The target was a DUF5753 domain-containing protein from Pseudonocardiaceae.

Target sequence: MSVWVRLGVLDKVRAVLGAVPIVNPSGHHFGRPFITAYQLAIKLDAAYPDVADELKVEIGGSGVGKHNSLAQYLAGQLSRRISERGATYPVEGAFLSKELLTSLQYTAGDKQITGSLNGYDLSMFRLRA

Starting nanobody, numbered sequentially along the chain: QVQLVESGGGVVQPGRSLRLSCAASGFTSSIYIMGWYRQAPGKQRELVASIISLDNDTNYADSVKGRFTISRDNSKNTMYLQMNSLKPEDTAVYYCAKEEPSFFFPFPRYWGQGTQVTVSS

Modelled complex:
Amino acid sequence: MSVWVRLGVLDKVRAVLGAVPIVNPSGHHFGRPFITAYQLAIKLDAAYPDVADELKVEIGGSGVGKHNSLAQYLAGQLSRRISERGATYPVEGAFLSKELLTSLQYTAGDKQITGSLNGYDLSMFRLRA
Amino acid sequence: QVQLVESGGGVVQPGRSLRLSCAASGFTSSIYIMGWYRQAPGKQRELVASIISLDNDTNYADSVKGRFTISRDNSKNTMYLQMNSLKPEDTAVYYCAKEEPSFFFPFPRYWGQGTQVTVSS
Repeated sequence: MSVWVRLGVLDKVRAVLGAVPIVNPSGHHFGRPFITAYQLAIKLDAAYPDVADELKVEIGGSGVGKHNSLAQYLAGQLSRRISERGATYPVEGAFLSKELLTSLQYTAGDKQITGSLNGYDLSMFRLRA
Repeated sequence: QVQLVESGGGVVQPGRSLRLSCAASGFTSSIYIMGWYRQAPGKQRELVASIISLDNDTNYADSVKGRFTISRDNSKNTMYLQMNSLKPEDTAVYYCAKEEPSFFFPFPRYWGQGTQVTVSS
């Protein structure tokens, strides 16, 4: 049984995505905000540290393809399942274009995390309405 | 450089089995998603099965669930698709594919050349 199933990672992802603030209480015409794979990993690890502990990974912030990371794991699992299930999957994805963008900096508690796009578009996720 | 080579296709009767192999090389990360896709004449390429290496999580298209099994042999860097109880609608070119982690692409970046599977009565 995979870590994804055994630890109920989808439900934890849904809880994290559901807690992302909506600035306008009446909603936005673009729907819920998307967050990046790094924002998702930071928030998931803060709320449910058992996932990264079980996978024996860090949140991320190294160059793509060099190290295992929670951000890479979550992005991979979600992207695969979104591709396979389409509109029936409770999470939807989008890409932030790499054009003119090399990295983003994030705050994770007392730490700063730099997420390099490494020449690729950056995955973002939100709950499907 | 990632290279993917499929083998194991052929012509078989309905109800029989085939095992496809994908020899893979050039991996740069222990987190990767690999899969089998198929394309029948006149149809779009569709996902059949996928596996993510870190926790060996597998997923299957509904049309093959319970009949097909994706697996890996880490020692040989090879992915397999065991196809049991084959039906004429399984006739297609089958492709081995590899994704990078998803903050790269929603679709596989690397493809093999394909292997033909024909199920005919």

All structures and outcomes here came from computational prediction, not from binding measurements.

Owing to threonine in place of Asp57 in the binder's CDR2, the complex was predicted to weaken relative to the starting design, the first reference. The aspartate had formed salt bridges with target Arg80 and Arg81 and hydrogen bonds with Ser2 and Gln77. The mutant could not be placed reliably, but losing a negative charge beside two arginines was a plausible cause.

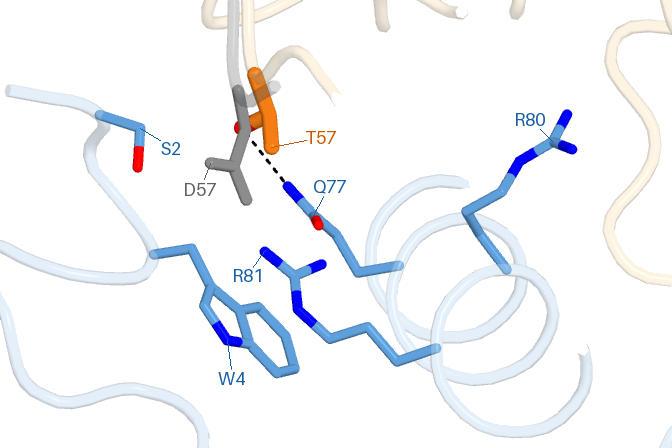
Threonine (orange) in place of binder Asp57 (gray), with target Ser2, Trp4, Gln77, Arg80 and Arg81 in blue. Throughout, dashed lines are the polar contacts of just the one model drawn; the text follows the consensus of the predictions, so the two can differ.

Against the target, the mutant with aspartate in place of Leu54 in CDR2 was predicted to perform worse than the reference. The leucine had rested against target Leu55 and Tyr73. No dependable pose emerged for the mutant, though a carboxylate would presumably suit that nonpolar patch poorly.

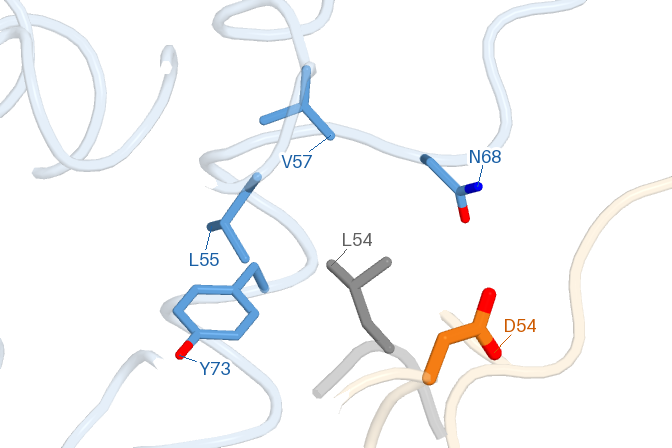
Aspartate in place of binder Leu54, with target Leu55, Val57, Asn68 and Tyr73.

Relative to the reference, glycine in place of Ser30 in CDR1 strengthened the predicted association. The serine's hydrogen bond to target Asn68 gave way to a glancing contact, and binder Ser29 left target Gly65. However, binder Ile31 reached target Tyr73, and binder Asp57 reached target Trp4. Glycine's backbone freedom may have let the loop settle better. This mutant became the reference.

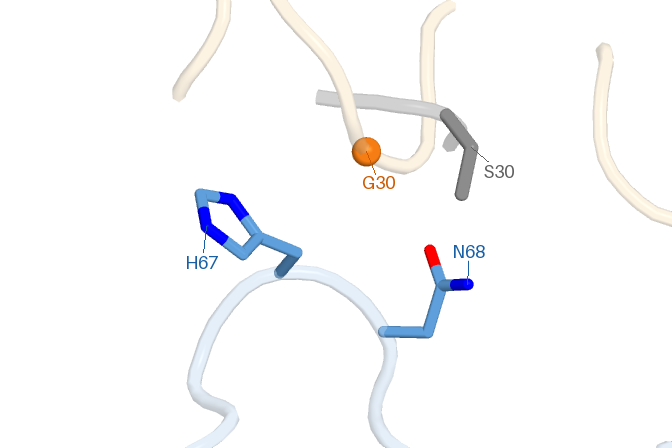
Glycine in place of binder Ser30, with target His67 and Asn68.

Where proline stood in place of Ser29 in CDR1, the binder's predicted affinity was about the same. Neither residue made a lasting contact with the target, which probably explained the tolerance. The substitution was not kept.

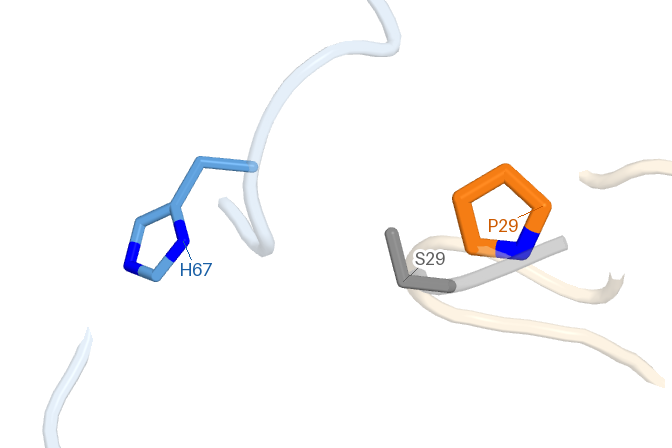
Proline in place of binder Ser29, with target His67.

Compared with the reference, the binder with serine in place of Asp57 was expected to bind worse. Serine kept the hydrogen bond to target Gln77 but lost both salt bridges and the contacts with Ser2 and Trp4. With threonine also falling short, a neutral hydroxyl seemed unable to replace the charge.

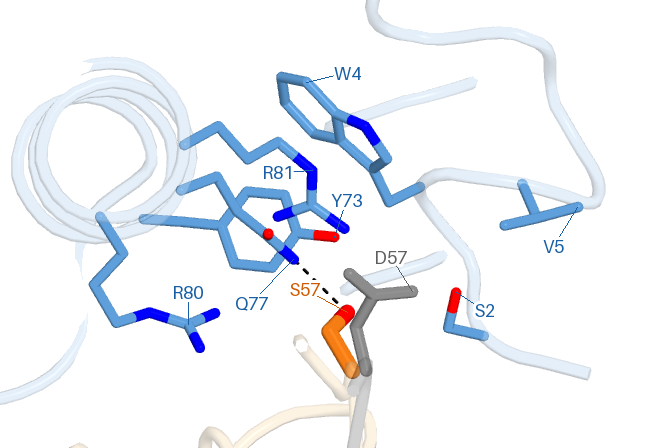
Serine in place of binder Asp57, with target Ser2, Trp4, Gln77, Arg80 and Arg81.

Owing to leucine in place of Ile52 in CDR2 and isoleucine in place of Phe103 in CDR3, the modelled complex weakened. Leucine retained target Tyr73 and Gln77 but lost Arg80, while nearby binder Asp55 lost hydrogen bonds to target Trp4 and Tyr73. The new isoleucine added packing against target Ala37, Tyr38 and Ala75 and backbone bonding to Ser123. The broader CDR3 contact did not yield a better design, and this pair alone could not separate the two effects.

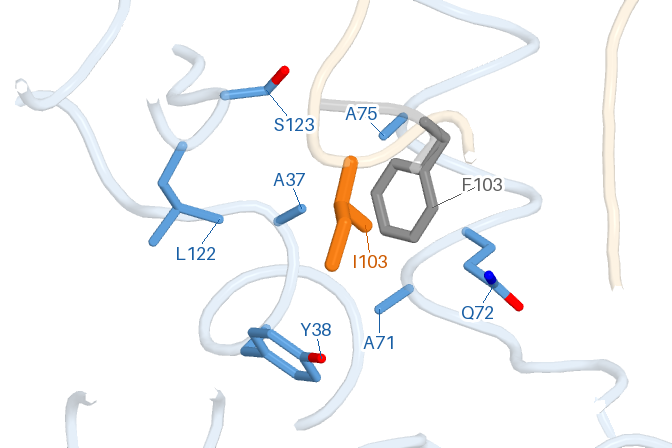
Isoleucine in place of binder Phe103, the old binder overlaid on the new pose, with target Ala37, Tyr38, Ala75 and Ser123.

The mutant with phenylalanine in place of Ile31 in CDR1 and aspartate in place of Thr58 in CDR2 performed worse than the reference in the predictions. The ring traded packing against target Asn68 for Gly76, and binder position 58 lost its backbone hydrogen bond to target Arg81. Binder Ser50, Ile52 and Asp57 each lost a contact too. Either substitution could have been responsible.

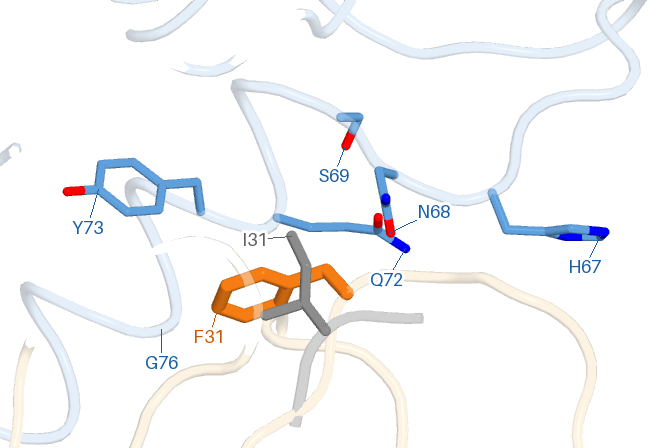
Phenylalanine in place of binder Ile31, with target Asn68, Gln72, Tyr73 and Gly76.

Relative to the reference, phenylalanine in place of Ser50 in CDR2 greatly weakened the computed association. Serine had hydrogen-bonded to target Arg80, whereas the ring lay against Arg80 and Glu84. That arginine gained a salt bridge to binder Glu99 but lost the one to Asp57, along with its packing against Ile52. The added bulk probably displaced it from its CDR2 partners.

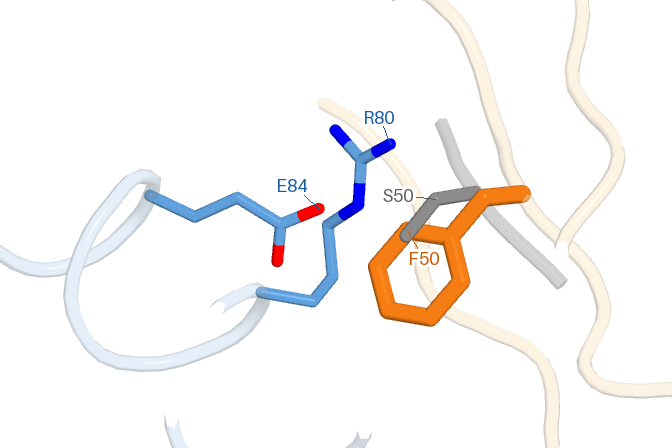
Phenylalanine in place of binder Ser50, with target Arg80 and Glu84.

Where valine stood in place of Pro101 in CDR3, the binder's predicted affinity climbed. Proline had made no consistent contact, but valine packed against target Gln72 and Gly76, apparently filling space along the helix. Binder Phe104 also reached target Ser116 and Leu117, although binder Pro106 left target Phe95, suggesting that the loop had shifted. This mutant, which retained Gly30, became the reference.

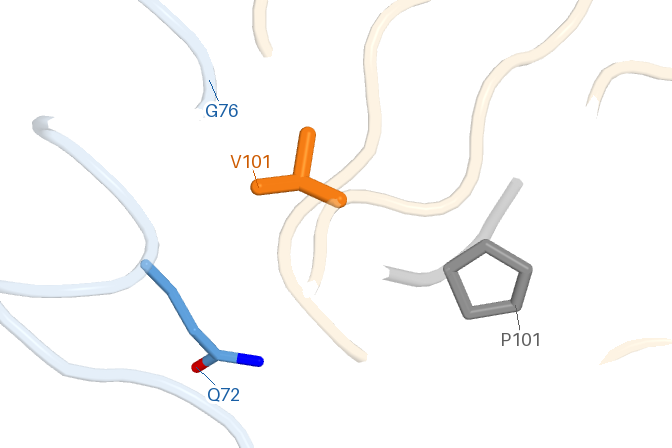
Valine in place of binder Pro101, the old binder overlaid on the new pose, with target Gln72 and Gly76.

Compared with that reference, the binder with valine in place of Phe103 and histidine in place of Phe104 was expected to bind better. Valine kept the contacts with target Tyr38, Gln72 and Ser123 and added Ala37, Ala71 and Leu122. Histidine stayed against target Leu117, Tyr120 and Leu122, exchanged Asn118 for Asp121, and hydrogen-bonded to the Ser116 backbone. Both a compact side chain and a polar ring may have helped, but neither was tested alone. Both were carried into the new reference.

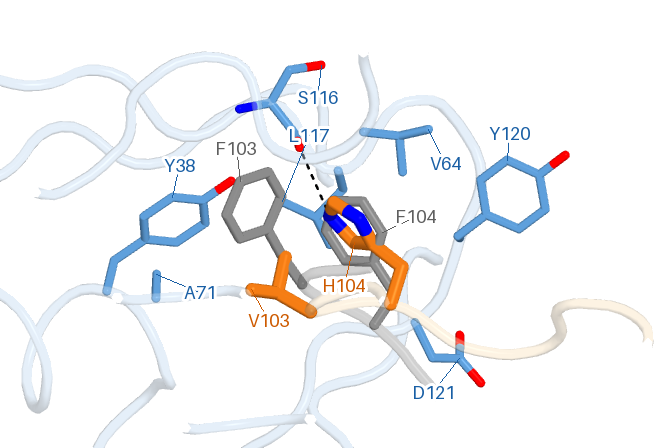
Valine and histidine in place of binder Phe103 and Phe104, with target Tyr38, Ala71, Ser116, Leu117 and Tyr120.

With glutamate in place of binder Thr58, the modelled complex stayed about as strong as before. The backbone hydrogen bond to target Arg81 dwindled to a marginal contact, and no salt bridge replaced it. That bond therefore seemed dispensable. The reference kept threonine.

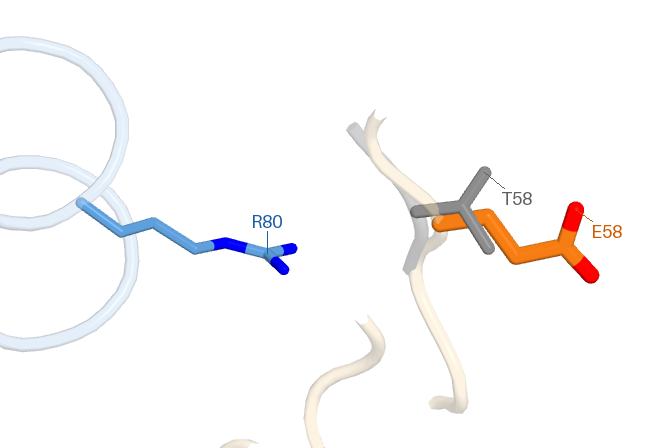
Glutamate in place of binder Thr58, with target Arg80.

Against the target, the binder with valine in place of Ile31 and arginine in place of Leu54 was predicted to perform far worse than the reference. Valine preserved the contacts with target Asn68 and Tyr73 and added Gln72. Arginine gave up the packing against target Leu55 and Tyr73, instead touching Asn68 and hydrogen-bonding to the backbone of Leu55 and Lys56. Given the earlier aspartate result, a charge at binder position 54 was the likelier cause, though it was not isolated here.

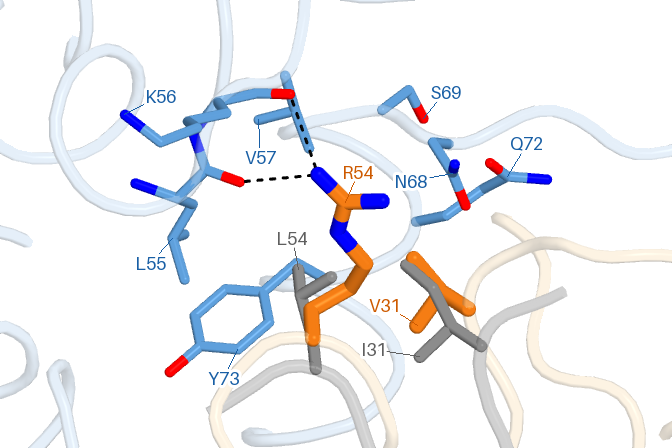
Valine and arginine in place of binder Ile31 and Leu54, with target Leu55, Lys56, Asn68 and Tyr73.

Relative to the reference, tyrosine in place of Ser50 and lysine in place of Asn59, both in CDR2, sharply weakened the predicted association. Tyrosine bonded to target Glu84 but replaced serine's hydrogen bonds to Arg80 with packing. Lysine lost asparagine's hydrogen bonds to target Arg81 and Glu84 and merely rested against the latter. The result echoed phenylalanine at position 50, although lysine may have contributed.

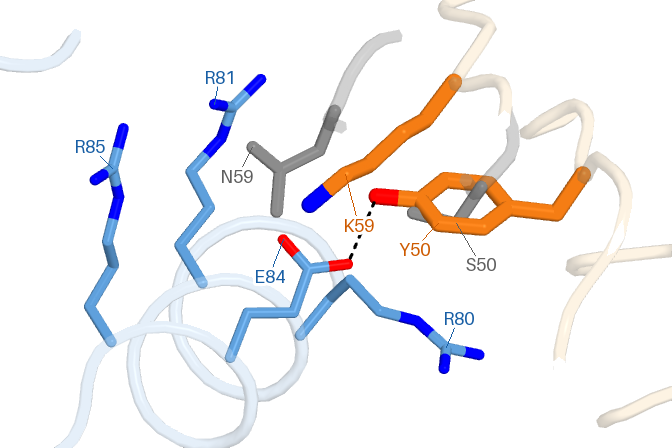
Tyrosine and lysine in place of binder Ser50 and Asn59, with target Arg80, Arg81, Glu84 and Arg85.

Where leucine in place of Ile52 was the only substitution, the binder's computed affinity slipped. It again touched target Tyr73 and Gln77 but missed Arg80. Since the two side chains are isomers, branching rather than size appeared to matter, which could also account for some of the earlier paired loss.

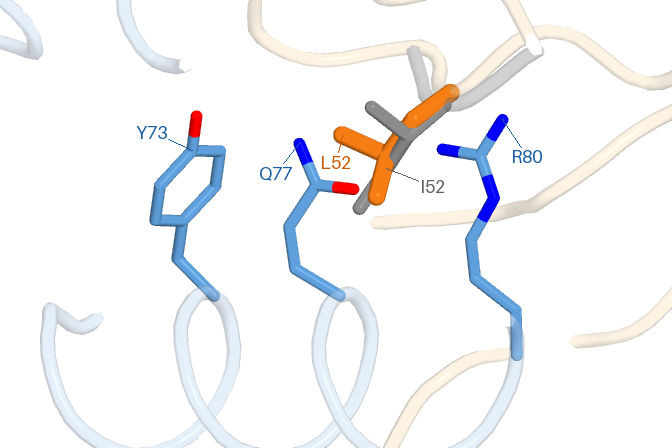
Leucine in place of binder Ile52, with target Tyr73, Gln77 and Arg80.

Compared with the reference, the binder with tyrosine in place of both Ile33 in CDR1 and Val103 in CDR3 was expected to bind far worse. Position 33 kept its packing against target Gly76 and Arg80 and added hydrogen bonds to Gly76 and Gln77. Position 103 bonded to target Tyr38 but lost Ala37. Meanwhile, binder Ile52 and Asp57 each lost a contact with target Arg80. Crowding by either ring may have outweighed the new bonds.

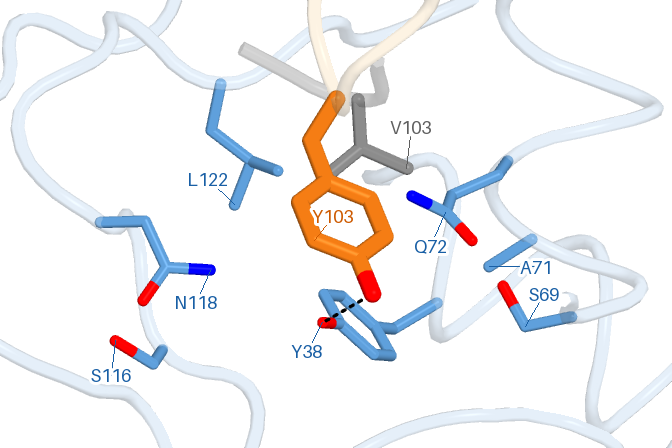
Tyrosine in place of binder Val103, with target Tyr38, Ala71, Gln72 and Leu122.

The best design carried Gly30, Val101, Val103 and His104 and was predicted to bind far better than the start, with a confidently modelled interface: QVQLVESGGGVVQPGRSLRLSCAASGFTSGIYIMGWYRQAPGKQRELVASIISLDNDTNYADSVKGRFTISRDNSKNTMYLQMNSLKPEDTAVYYCAKEEVSVHFPFPRYWGQGTQVTVSS

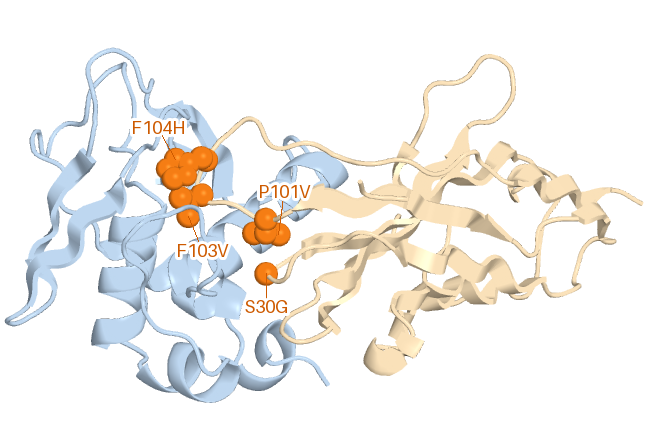
The final complex, with the target pale blue, the binder pale orange and the side chains that differ from the start as orange spheres.

Overall, the predictions favored a CDR2 fitted closely around target Arg80 and Arg81, with a negative charge at binder position 57, a small hydrogen-bonding serine at 50 and isoleucine rather than leucine at 52. Binder position 54 did best with nonpolar leucine against target Leu55 and Tyr73. Binder Asp55 and Asn59 supplied further hydrogen bonds, though neither was varied alone.

In the binder's other loops, the predictions favored glycine at 30, valine at 101 against the target helix, and compact valine at 103 paired with histidine at 104 near target residues 116 to 123. Binder positions 29 and 58 tolerated proline and glutamate, respectively. The changes to avoid were aromatic bulk at 50, charge at 54, loss of charge at 57, and tyrosines at 33 and 103 together.